The surface this binder covers, on an LprI-like (lysozyme inhibitor) N-terminal domain from Acidobacteriota, consists of a loop and the helices beside it, with further contacts along the target's N-terminal stretch. The binder is an 85-residue helical minibinder. All structures and effects on binding here come from computational prediction, with no laboratory measurement behind them.

Target sequence: MKLAALFLILFATAAGSSLRQDTQKPDPCAKALSQADMNDCWGREYKAADATLNQVYRQLVSKLDDQEKAQLKEAESAWLKYRDANCEFVADQYKGGTMRPMAHAICLTDMTKNRTAELRIQIEERDR

Starting binder: MEYDPNLTPEENKERRRKLKKEIKEVYKKIFEEFEKESKGMSKEEKKELIIKLFTEAGKLYPGRKGKILLMKYKGDLYDYLQKNQ

Every mutation is in the binder, and each mutant is built on and compared with the current lead, initially the starting design.

Can you tell me if K72R compromises binding?

Result: No, predicted binding is intact. Lysine and arginine at this helix 3 position both lie against target M99, probably because each has a long aliphatic stem. The lead keeps K72.

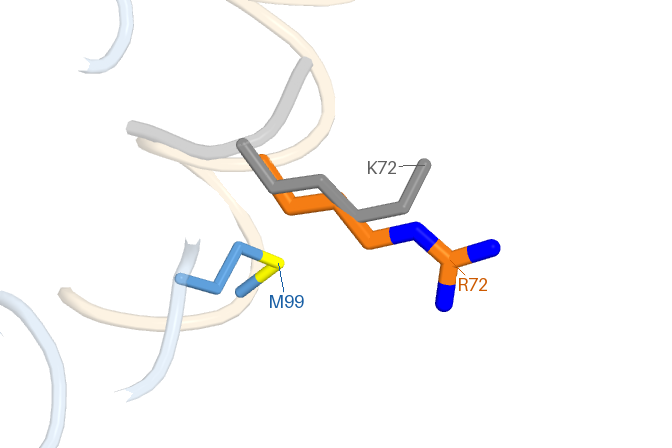
K72R beside target M99, with the old side chain gray, the new one orange and target residues blue. In every panel, a dashed line is a polar contact in that particular model; a bond that most other predictions lack is treated as absent in the text.

Is E37Y worth pursuing?

Result: Not for binding, which is predicted to stay about the same. The helix 1 glutamate only grazes target K2. Tyrosine reaches target M1 and L6, but binder L53 lets go of L6, so this may be an even trade.

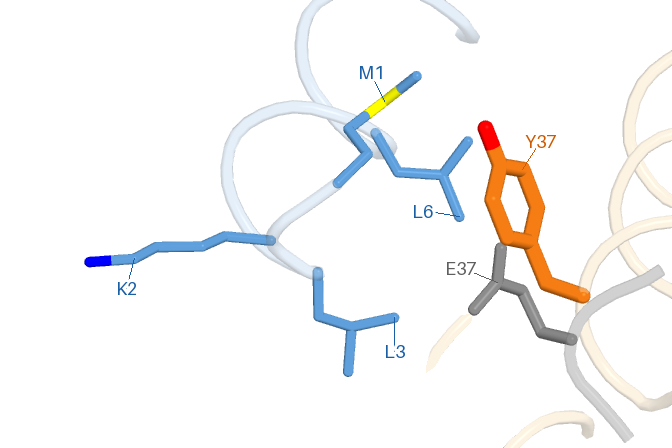
E37Y with target M1, K2, L3 and L6.

Does K74L reduce the binder's affinity for the target?

Result: Yes, predicted affinity falls sharply. From helix 3, lysine hydrogen-bonds to the backbone of target loop residues C29, A30 and A32. Leucine keeps the packing against target L33 and M38 but has no amino group to offer backbone oxygens, which likely explains the loss. K74 stays.

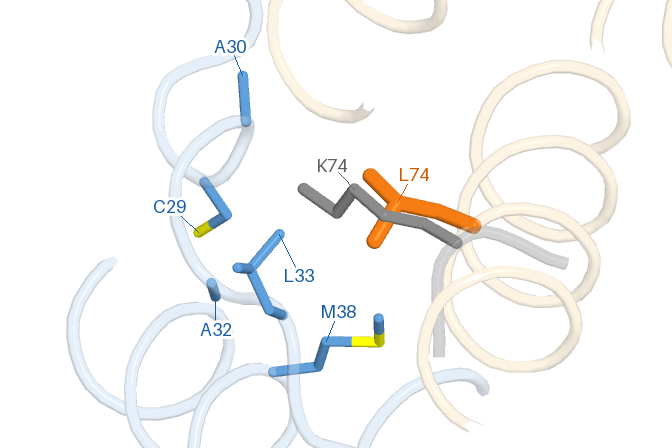
K74L with target C29, A30, A32, L33 and M38.

How does K52M alter the way the binder recognises the target?

Result: Predicted recognition is about as good as before. The pose shifts, and this helix 2 position gives up target L3 without finding another partner, suggesting that the contact matters little.

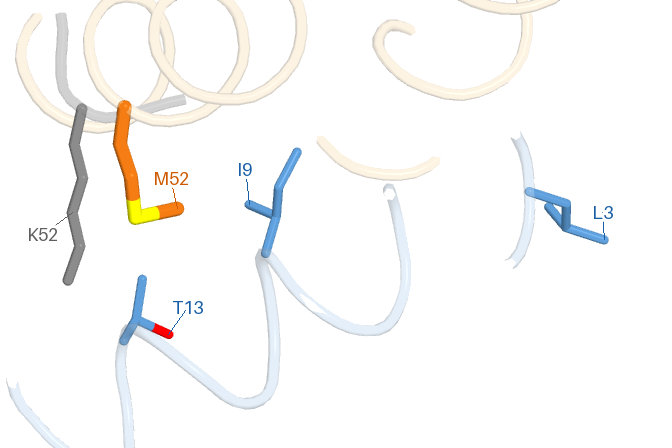
K52M with target L3, I9 and T13.

Would the binder bind better or worse after M71Y?

Result: Better, the prediction says. Methionine in helix 3 nestles among target C29, M38, W42 and M102. Tyrosine, in a shifted pose, keeps these neighbours and adds hydrogen bonds to target D27 and the C29 backbone. Its ring seems to suit the hydrophobic pocket, and its hydroxyl the polar rim. This mutant becomes the current lead.

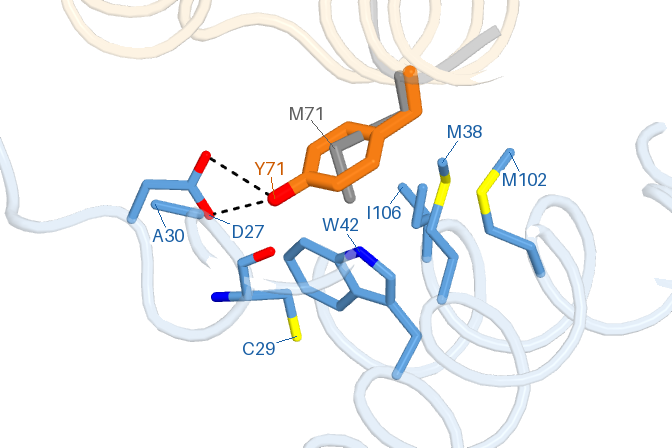
M71Y among target D27, C29, M38, W42 and M102.

Can you tell me if K59R/I68L/Y78K compromises binding?

Result: Yes, modelled binding weakens. In helix 2, R59 drops the contact with target Q24. In helix 3, L68 trades target I106 for M99, and K78 holds target L33 but loses S34. Binder R64 also loses its salt bridge to target D110, and binder Y71 hydrogen-bonds to target W42 in place of the C29 backbone. No single mutation can be blamed, and none is kept.

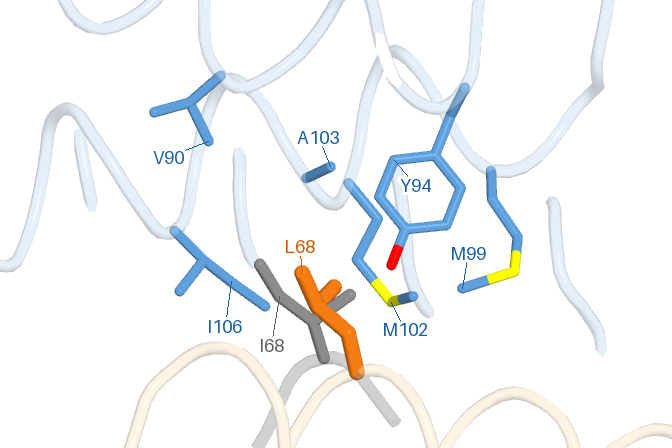
I68L with target Y94, M99, A103 and I106.

Is E33Q/L60H/D76E worth pursuing?

Result: Not for binding, where little change is expected. Q33 in helix 1 releases target L3, H60 in helix 2 releases target F11, and position 76 in helix 3 has no lasting partner either way. The lost contacts appear dispensable.

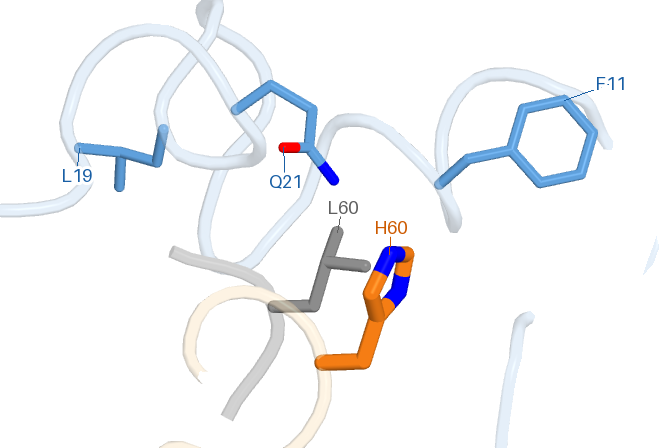
L60H with target F11, L19 and Q21.

Does L49F/K65R/K67N reduce affinity?

Result: Yes, computed affinity drops. F49 in helix 2 loses a faint contact with target L3. In helix 3, R65 gains a hydrogen bond to target Q93, but N67 hardly reaches target W42 and I106, where lysine rested. The shorter side chain is a plausible cause, though it is not tested alone. The lead stands.

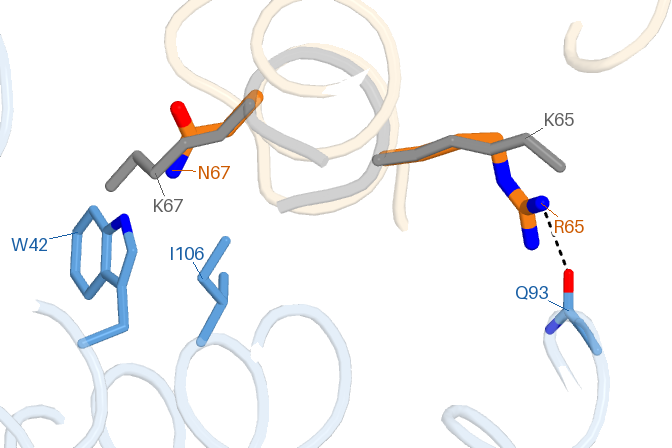
K67N and K65R with target W42, Q93 and I106.

How does L53V alter recognition?

Result: Its predicted strength is much the same. The pose shifts, and the smaller helix 2 residue meets target L6 instead of F7, one hydrophobic partner replacing another.

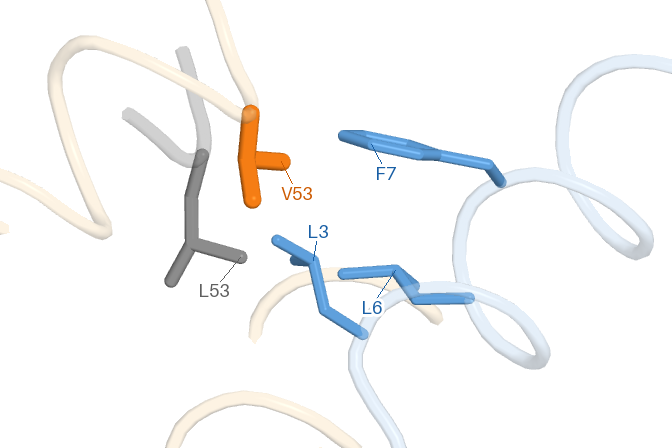
L53V with target L3, L6 and F7.

Would binding be better or worse after E33G/Y71Q/K72Q?

Result: Worse, according to the model. G33 loses target L3, while Q72 still touches target M99. Q71 hydrogen-bonds to target D27 and W42, but leaves C29 and no longer packs against W42. Losing the ring may be the cost, although glycine can also destabilise a helix. Y71 stays.

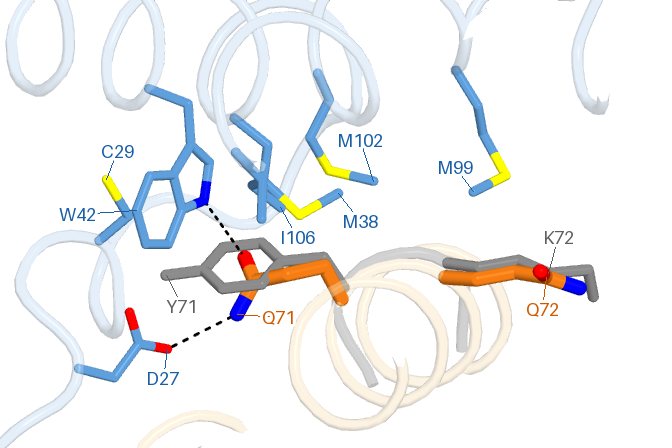
Y71Q and K72Q with target D27, C29, M38, W42, M99 and M102.

Can you tell me if K29E/G58M/L60H compromises binding?

Result: No, predicted binding holds. As the pose shifts, E29 in helix 1 moves from the edge of target L10 onto L6. In helix 2, M58 brushes target Q24 and D27, and H60 swaps target F11 for L10. The rearrangement brings no evident advantage.

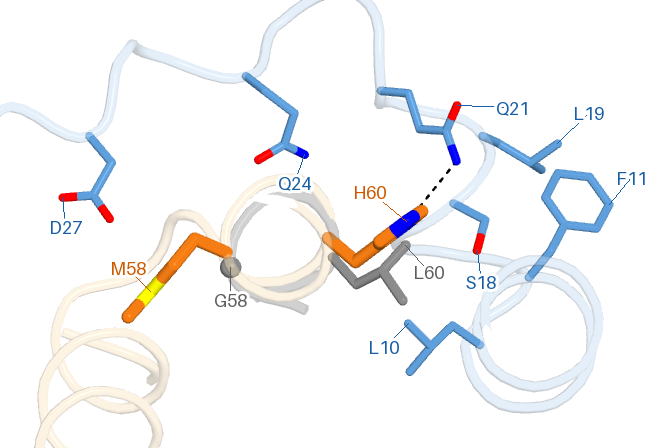
L60H and G58M with target L10, F11, Q24 and D27.

Is K29E alone worth pursuing?

Result: Not for binding, which is computed to be similar. In another shifted pose, glutamate lies on target L3 and F7. Its neighbours are uncharged, which may be why reversing the charge matters so little.

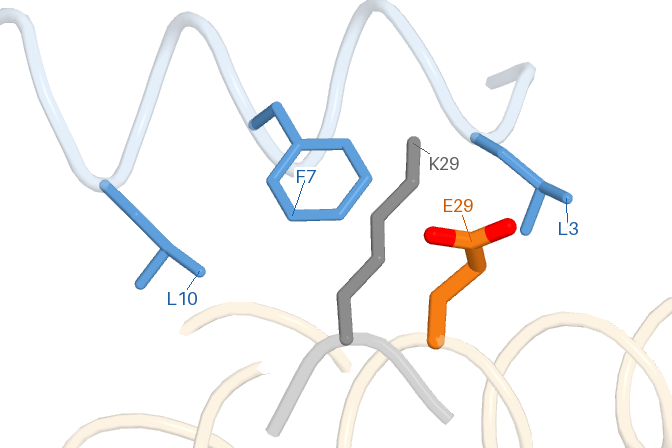
K29E with target L3, F7 and L10.

Does E33Q by itself reduce affinity?

Result: No, it leaves predicted affinity about as it is. The contact with target L3 disappears, again at no apparent cost. The current lead still carries only M71Y.

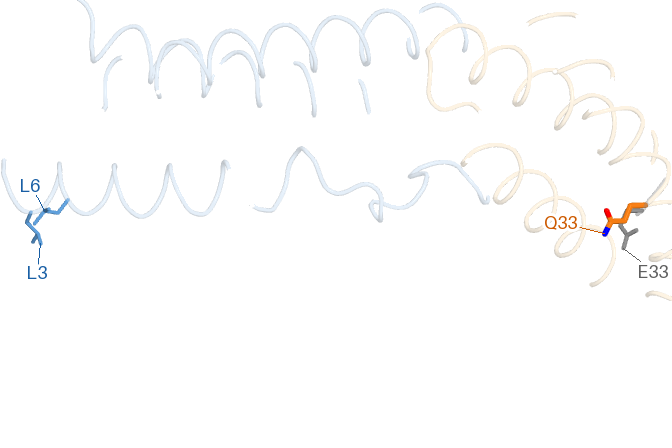
E33Q with target L3 and L6.

How does E33Q/K52E/R64T alter recognition?

Result: Predicted recognition improves. Q33 moves from target L3 to L10, and E52 leaves L3. In helix 3, T64 keeps arginine's contact with target C107 and replaces its salt bridge to target D110 with a hydrogen bond. Binder K67 leaves target W42 and takes over that salt bridge.

Perhaps the small threonine makes room for this arrangement. E33Q alone makes little difference, but neither K52E nor R64T is isolated, so credit belongs to the set. All three enter the current lead.

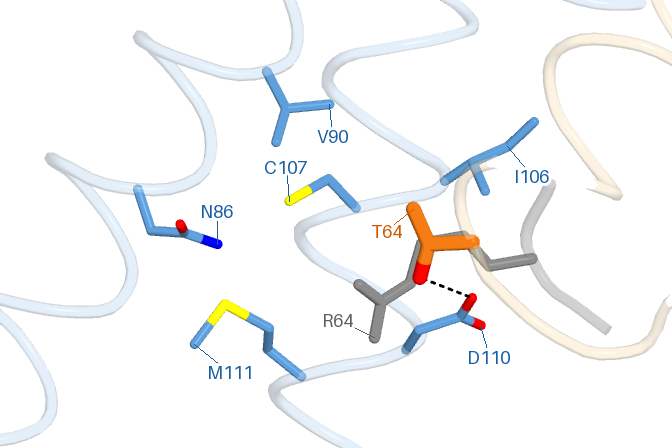
R64T with target I106, C107 and D110.

Would binding be better or worse after G58M?

Result: Neither, it is expected to be similar. Glycine has no steady partner, whereas methionine reaches target D27 as the pose shifts. A nonpolar side chain probably gains little beside a carboxylate.

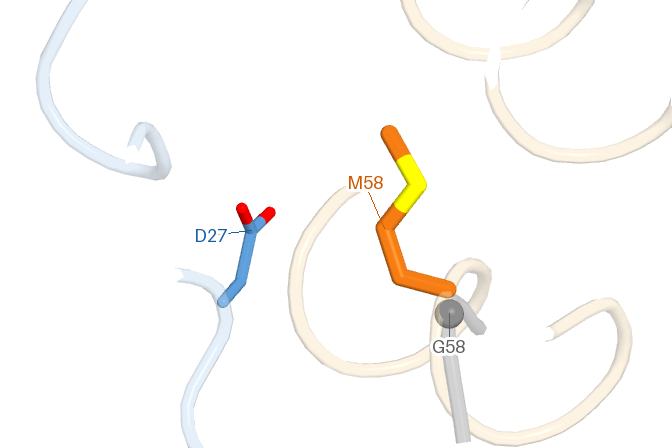
G58M beside target D27.

Can you tell me if G75F compromises binding?

Result: Yes, predicted binding suffers. Glycine in helix 3 just skims target L33 and M38, while phenylalanine presses on both and on S34, Q35 and M102. Elsewhere, binder I51, T64 and I68 lose target A30, C107 and I106 respectively, though other contacts form. The ring may be too bulky for the helix to seat as before. G75 stays.

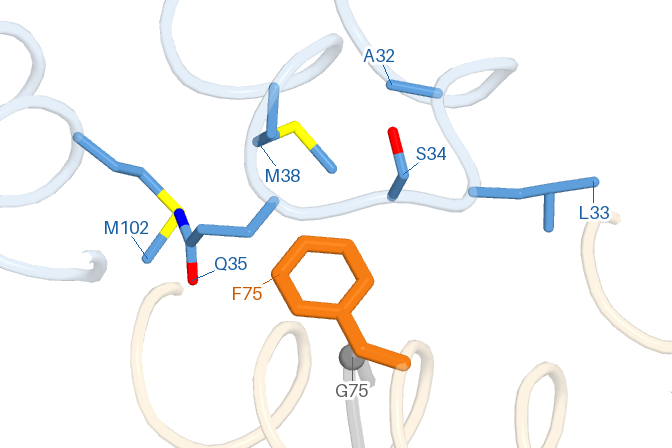
G75F with target L33, S34, Q35, M38 and M102.

Is R17K/K29E/F31K worth pursuing?

Result: Not for binding, which the model leaves about level. All three sit in helix 1. Positions 17 and 31 have no steady hold on the target before or after, and E29 gives up target L10 with no clear penalty.

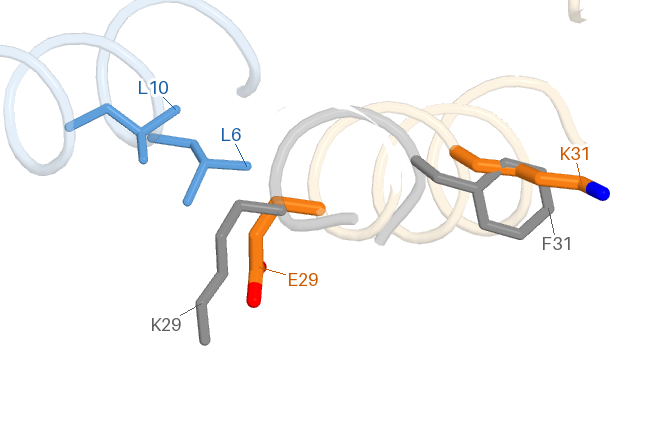
K29E and F31K with target L6 and L10.

Does K29M/E37D/E52Q reduce affinity?

Result: No, modelled affinity is roughly unchanged. M29 exchanges target L10 for F7, D37 grazes target A14, and Q52 meets target T13. Once more, new contacts along the target's N-terminal stretch seem to add little.

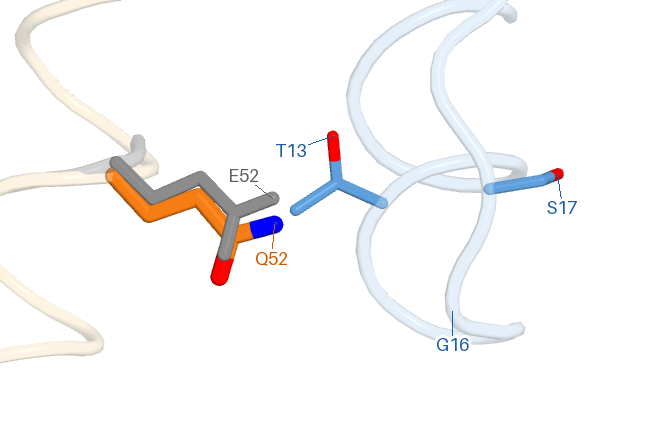
E52Q with target T13, G16 and S17.

The best design is therefore E33Q/K52E/R64T/M71Y. It is predicted to bind far better than the starting design, and its interface is modelled with confidence.

Final binder: MEYDPNLTPEENKERRRKLKKEIKEVYKKIFEQFEKESKGMSKEEKKELIIELFTEAGKLYPGTKGKILLYKYKGDLYDYLQKNQ

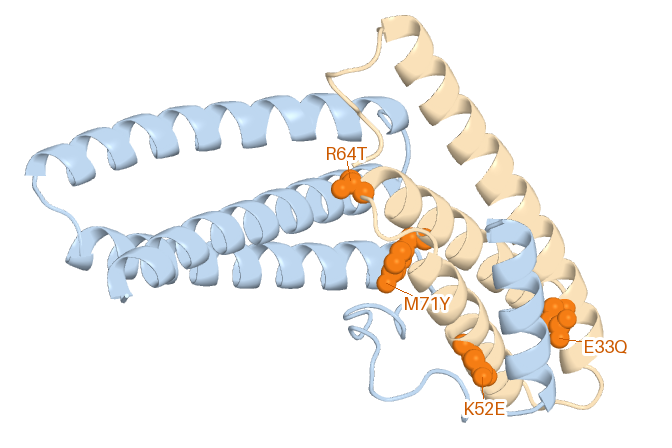
The final complex, with the target pale blue, the binder pale orange and side chains that differ from the start as orange spheres.

What, then, does this target want? The predictions favor an interface carried by binder helix 3. Position 74 calls for lysine, donating hydrogen bonds to the target's loop backbone. Position 71 does best with tyrosine, which fills the pocket at target M38, W42 and M102 while bonding to D27 and C29. At target D110, the favored design pairs a small hydroxyl-bearing residue at 64 with a long, positive one at 67, though neither is tested alone.

Around these, the best model sets binder I68 on target Y94, A103 and I106, binder K65 on target Q93, and lysine at 72, where arginine does as well, on target M99. Binder K47, I50, I51 and Y78 surround target L33.

The predictions argue against leucine at 74 and a bulky ring at 75 and, less certainly, against shortening 67 or losing the ring at 71. They give little reason to chase the target's N-terminal stretch, where contacts come and go with little change in computed binding.